# Recognition of a tetracycline repressor-like domain by a nanobody

The target was a tetracycline repressor-like C-terminal domain-containing protein from Actinomycetes, and the sequence used may represent just one domain of it. Its site was a helical surface on which nonpolar side chains lay beside several acidic ones.

Target sequence: MDGPSEAVRSAAERLFDTMTDIMSAGVEAGAYDARDVGRLTLALAATVQGISALVASRRITTPQGEALIDDAITLFLARSSTER

Starting nanobody (VHH) sequence: QVQLQESGGGLVQAGGSLRLSCAASGSILNLSISDWDRQAPGKQRELVATIINRDGIYYADSVKGRFTISRDNAKNTVYLQMNSLKPEDTAVYYCNAVVLLEDGSVGEYWGQGTQVTVSS

Modelled complex:
């Protein structure tokens, strides 16, 4: 079992893998252009990091943060149906 | 903090092959999104190939069937195998990556480019 810093690194890797899996699925479904994946991944990563900071500073609760992350992912997945 | 270095460019006759490499160095946890772009003189930069995770691979129509993108995660290196090269493939080829850093942040990085020249 990893120490605290290794556990944090493992969690960051899992989150990043989730974000990139979402982007890959979107390209496979025709929801976004592959040319936009890098930019969209950066936008999603920034959003998740911002929400996490709000939770960590206790400006929102953990359940509120989880709901906001779900909302952000939903918006990213719905994007191509309205902007194409 | 992260550097991408392309190699493998050069002069080749039409019908020939080249393999480009893009080695990433620095404090990287994950290199999951990688692109090859190219820019010919007087033209806009265009996406050639992208690899997202293990199986999200896309190619521009102009290179589909001739080029293959792949990645070696142990070496943090992305490859572009270019076969059946044509004079219109002549360009500077750039690698680009969206990278998870060891501090948990995400950044985008570009290499300096490698020249590919295909003579008829």
């Amino acid at each position: 079992m990893d120490g605290p810093s290794e556990a944090v690194r493992s969690a960051a890797e899992r989150l990043f893998d989730t974000m990139t899996d979402i982007m890959s699925a979107g390209v496979e479904a025709g929801a976004y252009d592959a040319r936009d994946v890098g930019r969209l991944t950066l936008a999603l990563a920034a959003t998740v990091q911002g929400i996490s900071a709000l939770v960590a500073s206790r400006r929102i609760t953990t359940p509120q943060g989880e709901a906001l992350i779900d909302d952000a992912i939903t918006l990213f997945l719905a994007r191509s149906s309205t902007e194409r | 903090q992260v550097q991408l270095q392309e190699s493998g460019g050069g002069l080749v006759q039409a019908g020939g092959s080249l393999r480009l490499s893009c080695a990433a160095s620095g404090s990287i946890l994950n290199l999951s999104i990688s692109d090859w772009d190219r820019q010919a003189p007087g033209k806009q930069r265009e996406l050639v190939a992208t690899i997202i995770n293990r199986d999200g691979i896309y190619y521009a129509d102009s290179v589909k069937g001739r080029f293959t993108i792949s990645r070696d995660n142990a070496k943090n290196t992305v490859y572009l195998q270019m076969n059946s090269l044509k004079p219109e493939d002549t360009a500077v080829y750039y690698c680009n990556a969206v990278v998870l850093l060891e501090d948990g942040s995400v950044g985008e990085y570009w290499g300096q480019g490698t020249q590919v020249t295909v003579s008829s």

Every structure and outcome described here was predicted in silico, not measured. Residues are numbered sequentially along each chain, not by an antibody scheme. Each design was made from, and compared with, the best one so far, called the baseline.

In the starting model, the nanobody's CDR1 loop lay along target Glu13, Phe16 and Asp17 and reached across to Val37 and Thr41. CDR2 met the target around Thr20 and Ser24, CDR3 covered target Phe16 and Leu42, and framework Leu47 rested on target Ala34 and Arg35.

## The loops across the helical face

The first design combined N30D in CDR1 with T50F and N53E in CDR2, and was computed to be unfavorable. Binder Asn30 had touched target Phe16 and hydrogen-bonded to Asp17; aspartate kept the first contact but put a negative charge beside that acid. Glutamate at position 53 lost the hydrogen bonds to target Thr20 and Asp21 and found no steady partner. Binder Phe50 gained packing on target Val27 and Val37, and other contacts shifted. Adding acids near an acidic surface was a plausible cost, although the edits were not separated.

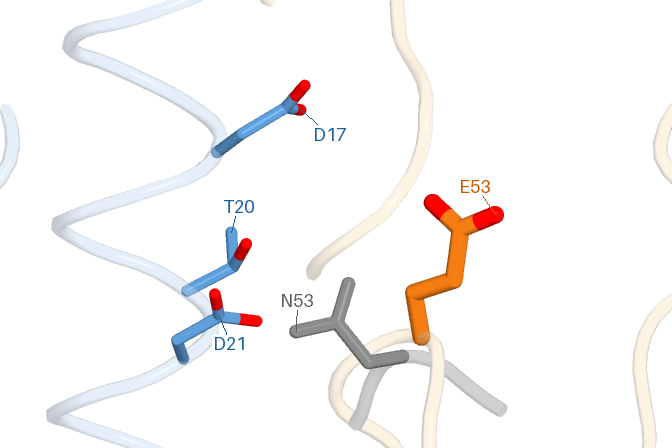
The N53E edit with target Asp17, Thr20 and Asp21, showing the old side chain in gray, the new in orange and the target residues in blue. Throughout, dashed lines are the polar contacts of just the one model drawn; the description keeps to bonds found in a majority of the models.

I33L in CDR1, with V99E and S105V in CDR3, was also computed to be unfavorable. Binder Ile33 had spanned target Thr20, Val37 and Thr41, whereas binder Val99 and Ser105 only grazed target Phe16 and Gln49, respectively. Reshaping the well-seated isoleucine may have mattered, but the design could not be placed reliably, so its contacts were unknown.

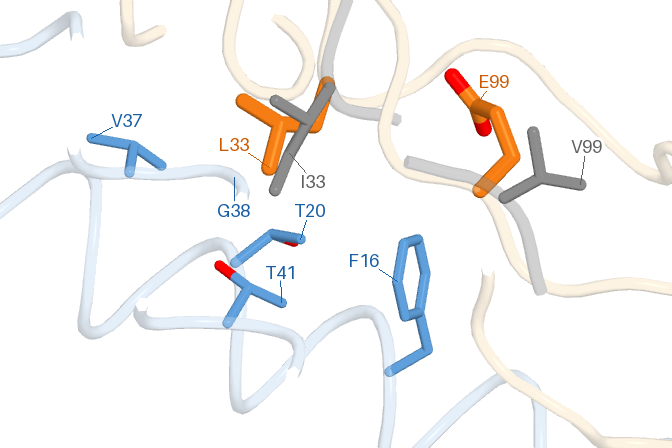
The I33L and V99E edits with target Phe16, Thr20, Val37, Gly38 and Thr41.

The single CDR2 edit I52L gave an unfavorable prediction. Isoleucine had lain against target Thr20, Ser24 and Val37, and leucine kept only the latter two. Binder Asn53 lost its hydrogen bond to target Thr20, and binder Val98 left target Leu42. Gains elsewhere, including a salt bridge from binder Arg54 to target Asp21, apparently did not compensate. Because the two side chains are isomers, the result suggested that the position of the branch mattered.

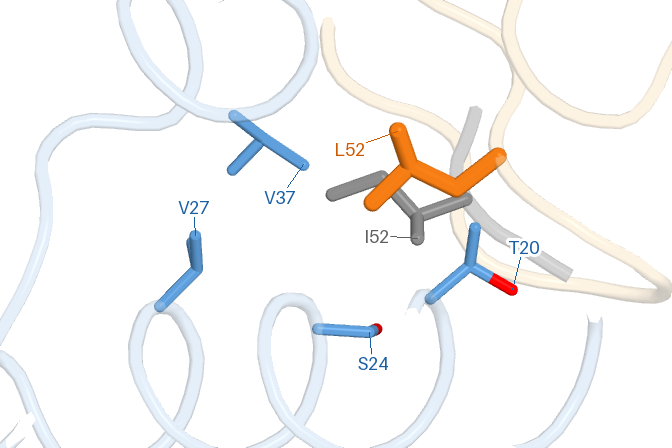
The I52L edit with target Thr20, Ser24, Val27 and Val37.

One edit in each loop, L29N, Y58F and L100I, made a design that was computed to be unfavorable. In the baseline, binder Leu29 had touched target Arg9 and Glu13, binder Tyr58 target Ala34, and binder Leu100 target Ala12, Glu13 and Phe16. No dependable arrangement emerged to show which contacts had suffered.

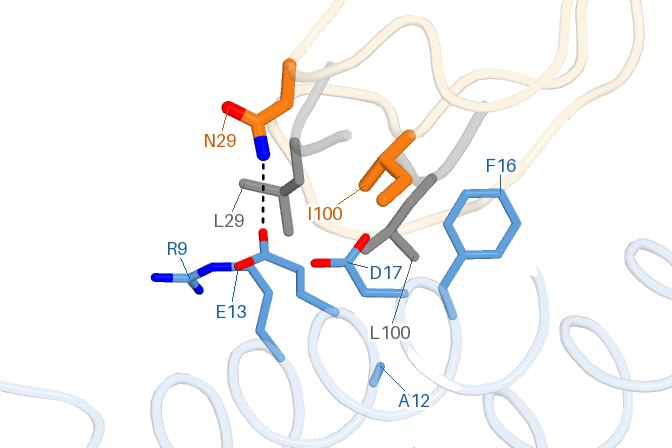
The L100I and L29N edits with target Arg9, Ala12, Glu13, Phe16 and Asp17.

Changing CDR1 through L29Y, N30K and I33Y was computed to be unfavorable, and the placement was again uncertain. Lysine could in principle complement target Asp17, but tyrosine may have been too bulky for the space that binder Ile33 occupied between target Thr20, Val37 and Thr41.

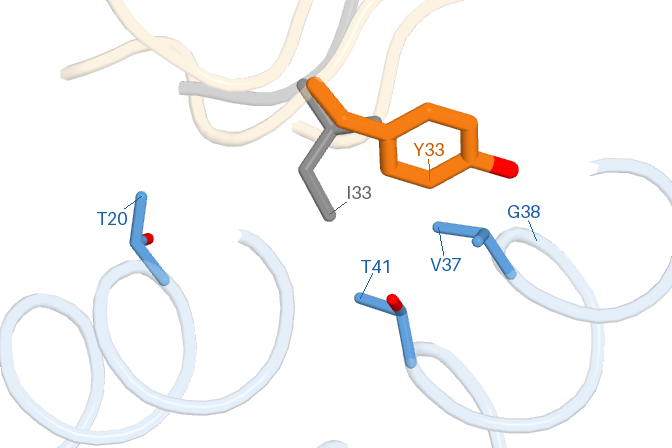
The I33Y edit with target Thr20, Val37, Gly38 and Thr41.

For N30G, N53S and V98L together, the computed effect was strongly unfavorable. The edits replaced both asparagines that hydrogen-bonded to the target's Asp17 to Asp21 stretch, and enlarged a CDR3 valine seated on target Gly38 and Leu42. Lost polar contacts and crowding may have compounded each other, but no trustworthy model showed this.

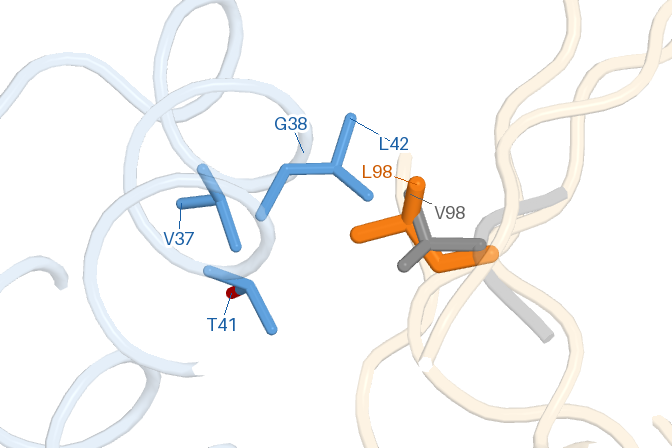
The V98L edit, laid onto the earlier design's pose, with target Val37, Gly38, Thr41 and Leu42.

## Around target Phe16, Asp17 and Thr20

On its own, N30A was computed to be unfavorable. Alanine lacked the amide with which binder Asn30 had bonded to target Asp17, and offered less surface to target Phe16. Although the new contacts could not be established, the result implied that this position needed more than a methyl group.

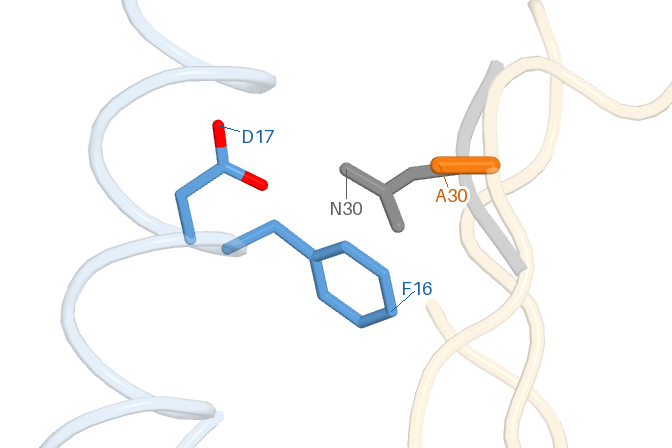
The N30A edit with target Phe16 and Asp17.

The prediction for L100I alone was unfavorable too, and gave no reliable placement. Leucine had fitted against target Ala12, Glu13 and Phe16, and branching closer to the backbone may have spoiled that fit. As at binder position 52, leucine and isoleucine were not interchangeable, though here the preference was reversed.

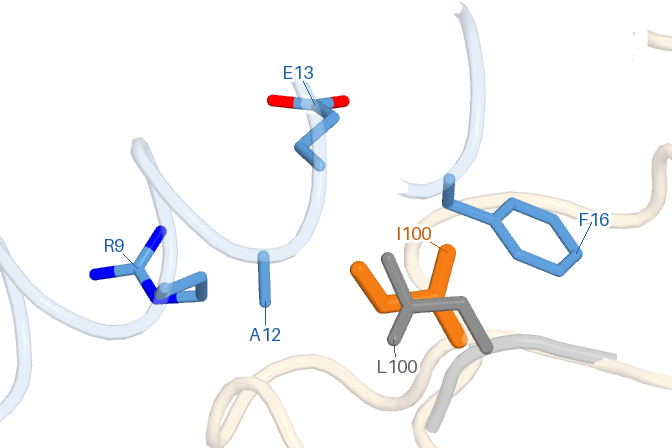
The L100I edit with target Arg9, Ala12, Glu13 and Phe16.

N53G was computed to be neutral and was not kept. Glycine gave up the hydrogen bonds to target Thr20 and Asp21 and merely brushed Thr20, while binder Ile52 gained contact with target Met23. Either those bonds contributed little, as is common where water competes for them, or the new packing offset their loss.

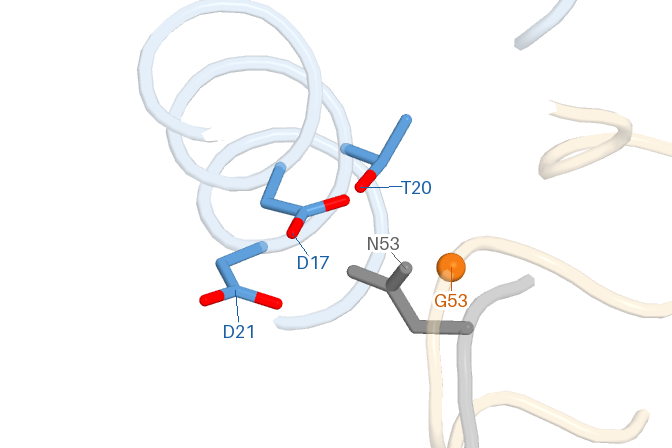
The N53G edit with target Asp17, Thr20 and Asp21.

The CDR1 edit S32G was computed to be favorable, and this design became the baseline. Serine had pressed against target Phe16 and Thr20; glycine hardly touched them, while binder Val98 gained contact with target Thr41. Removing the side chain may have let the surrounding loops settle better, or spared a hydroxyl group from partial burial.

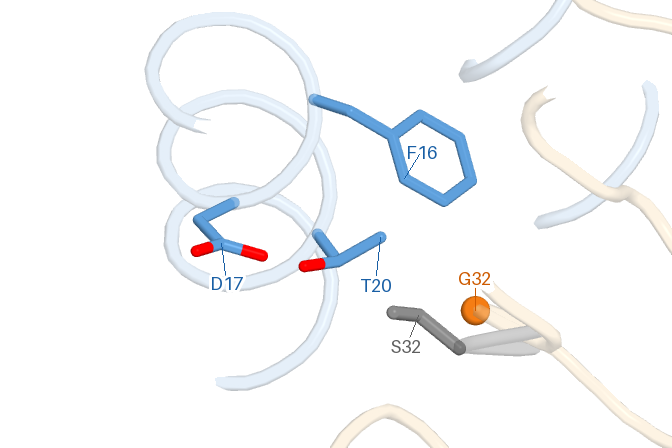
The S32G edit with target Phe16, Asp17 and Thr20.

## CDR3 and the target's Ala34 to Leu42 stretch

Made alone on the new baseline, V98L was computed to be unfavorable. Valine had contacted target Gly38, Thr41 and Leu42. Leucine lost the glycine contact, and binder Glu108 came away from target Leu42. A glycine in a helix leaves a shallow hollow, which the compact valine probably filled better.

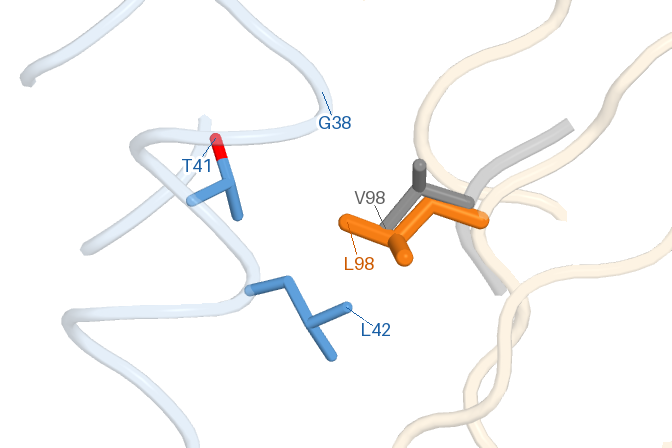
The V98L edit with target Gly38, Thr41 and Leu42.

At the adjacent position, V99G made essentially no computed difference, and the baseline stood. Both valine and glycine only skimmed target Phe16, consistent with a side chain that contributed little to recognition.

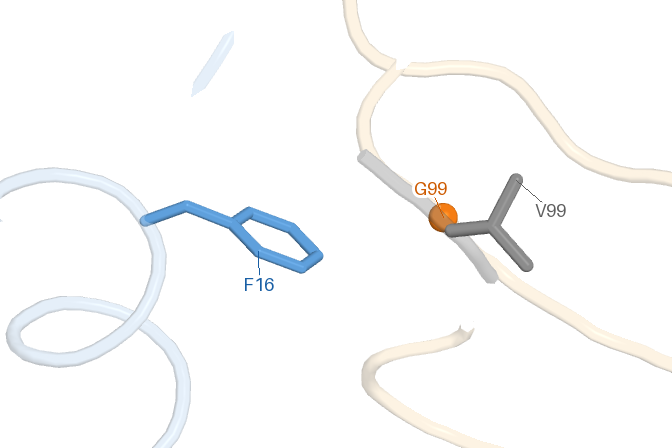
The V99G edit with target Phe16.

The combination of Y58H, V99I and E108Q was likewise computed to be neutral and was not adopted. Histidine retained the contact with target Ala34, isoleucine remained marginal to target Phe16, and glutamine still lay on target Leu42, a contact that needed no charge. Binder Leu29 and Leu100 lost touch with target Arg9 and Ala12, respectively, at no evident net cost.

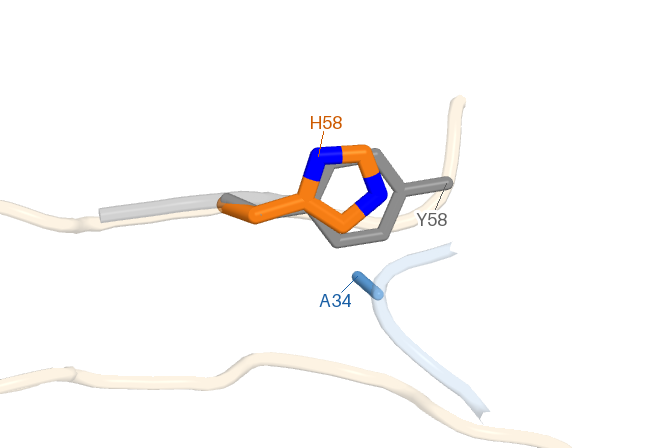
The Y58H edit with target Ala34.

## The acidic patch and its surroundings

A design carrying N30R and S34D in CDR1 and G56S in CDR2 was computed to be favorable and became the baseline. Where asparagine had offered a hydrogen bond, binder Arg30 formed salt bridges with target Glu13 and Asp17 while still touching Phe16. Binder Ser56 hydrogen-bonded to target Ser24, which glycine had scarcely reached, and position 34 had no stable target contact before or after. Binder Val98 and Leu100 lost some packing. Charge pairing and the new hydrogen bond were both plausible contributors, but neither was isolated.

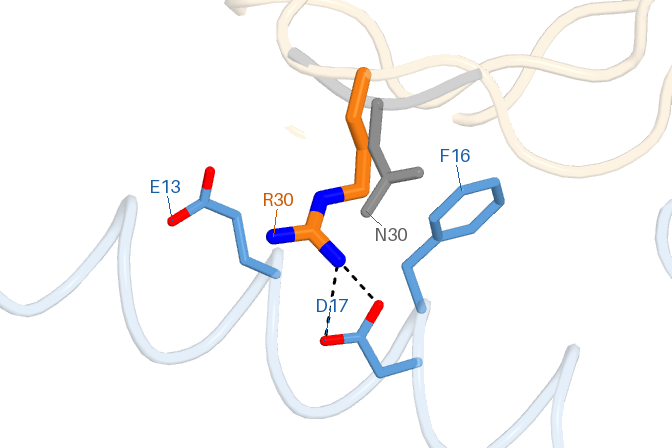
The N30R edit with target Glu13, Phe16 and Asp17.

Y58H by itself was computed to be neutral, so tyrosine stayed. Either ring rested on target Val27 and Ala34, and binder Leu100 regained target Ala12. The smaller ring appeared sufficient for this nonpolar patch.

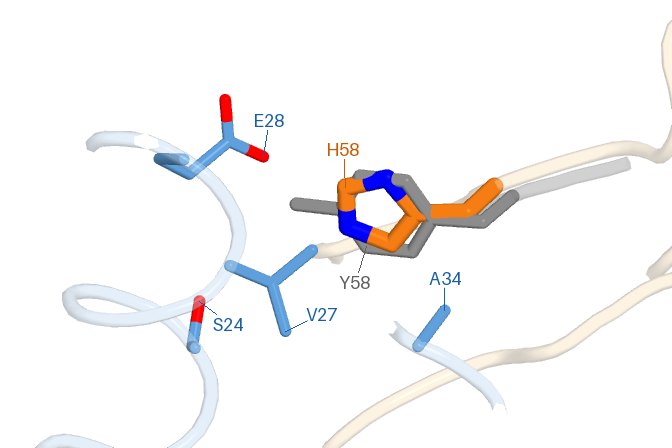
The Y58H edit with target Ser24, Val27, Glu28 and Ala34.

Together, L31N in CDR1 and V99A and G107W in CDR3 were computed to be unfavorable. Before and after, binder positions 31 and 99 only grazed target Phe16, as position 107 did target Leu42. Binder Leu29 and Leu100 even gained packing, so the contacts did not explain the result.

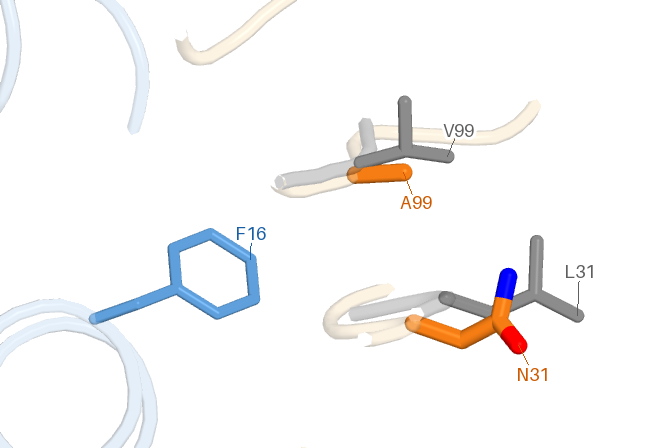
The L31N and V99A edits with target Phe16.

With R30K, N53G and S105T, the computed effect was favorable, and all three edits passed into the baseline. Lysine kept the salt bridge to target Asp17 and the contact with Phe16 but let go of Glu13. Glycine removed the hydrogen bonds that binder Asn53 was then making to target Asp17 and Thr20, while binder Ile52 shifted from target Thr20 onto Met23 and Val27. Threonine, with its extra methyl group, settled against target Gln49, which serine had only brushed. Improved packing may have outweighed the lost polar contacts, though no single edit could be credited.

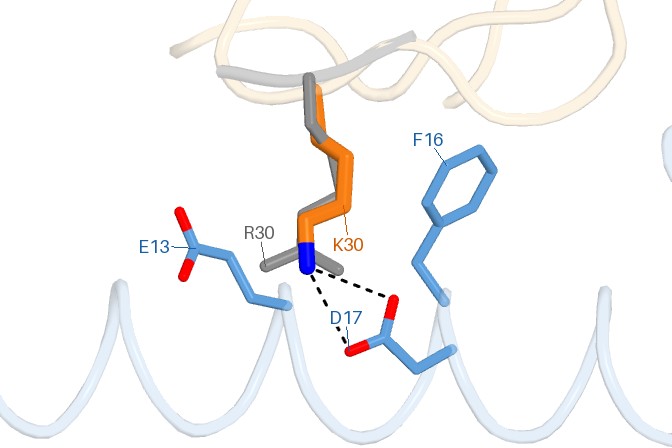
The R30K edit with target Glu13, Phe16 and Asp17.

The reversions G32S and T105S, accompanied by E108Q, were computed to be unfavorable. Binder Ser32 again pressed on target Phe16 and Thr20 and even hydrogen-bonded to the latter, and binder Ile33 and Val98 gained contacts. However, binder Ser105 largely withdrew from target Gln49, and binder Ile52 lost target Met23. Position 108 stayed on target Leu42. The outcome agreed with the earlier preference for glycine at position 32, without showing which edit was responsible.

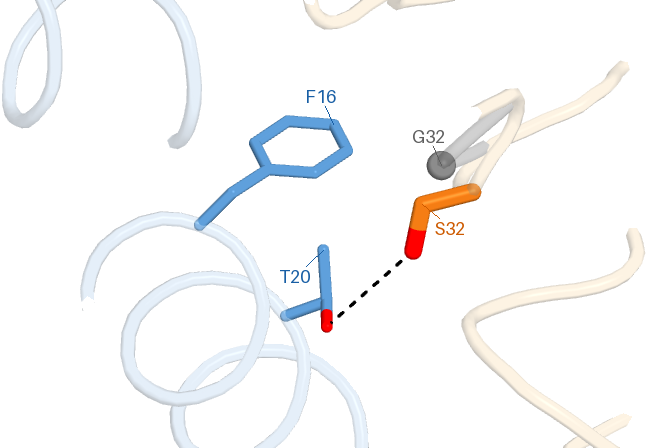
The G32S edit with target Phe16 and Thr20.

## The interface as a whole

The best design carried N30K, S32G, S34D, N53G, G56S and S105T relative to the start. It was computed to be far more favorable than the starting nanobody, although confidence in its modelled interface was only moderate.

Final nanobody sequence: QVQLQESGGGLVQAGGSLRLSCAASGSILKLGIDDWDRQAPGKQRELVATIIGRDSIYYADSVKGRFTISRDNAKNTVYLQMNSLKPEDTAVYYCNAVVLLEDGTVGEYWGQGTQVTVSS

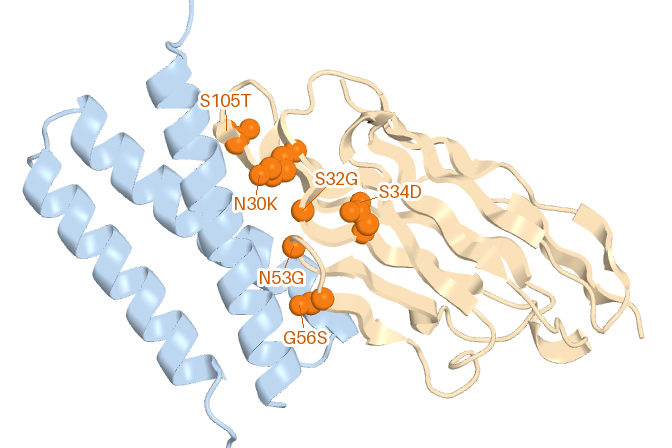
The whole final complex, with the target in pale blue, the binder in pale orange and the side chains that differ from the start as orange spheres.

The predictions favored a binder with closely fitted nonpolar side chains: Ile52 against target Met23, Ser24, Val27 and Val37; Val98 over target Gly38 and Thr41; and Leu100 against target Ala12, Glu13 and Phe16. Even a conservative edit at each of these positions was computed to be unfavorable. Binder Ile33, Leu47 and Val106 completed this surface, although none was edited alone.

Facing the target's acids, the favored design offered positive charge, with binder Lys30 paired to target Asp17 and binder Arg54 to target Asp17 and Asp21. It also had small hydroxyl-bearing residues, Ser56 and Thr105, against target Ser24 and Gln49. Support for the edits at 30, 56 and 105 came only from combinations, and lysine at 30 did not rescue a CDR1 that also carried two new tyrosines. Glycine was preferred to serine at binder position 32 and tolerated at 53, while position 58 accepted histidine and 99 accepted glycine.

The predictions argued against trimming position 30 to alanine or reshaping the fitted aliphatic residues and, less directly, against acids at 30 and 53 or a bulky ring at 33. They favored matching shape and charge over simply adding hydrogen bonds.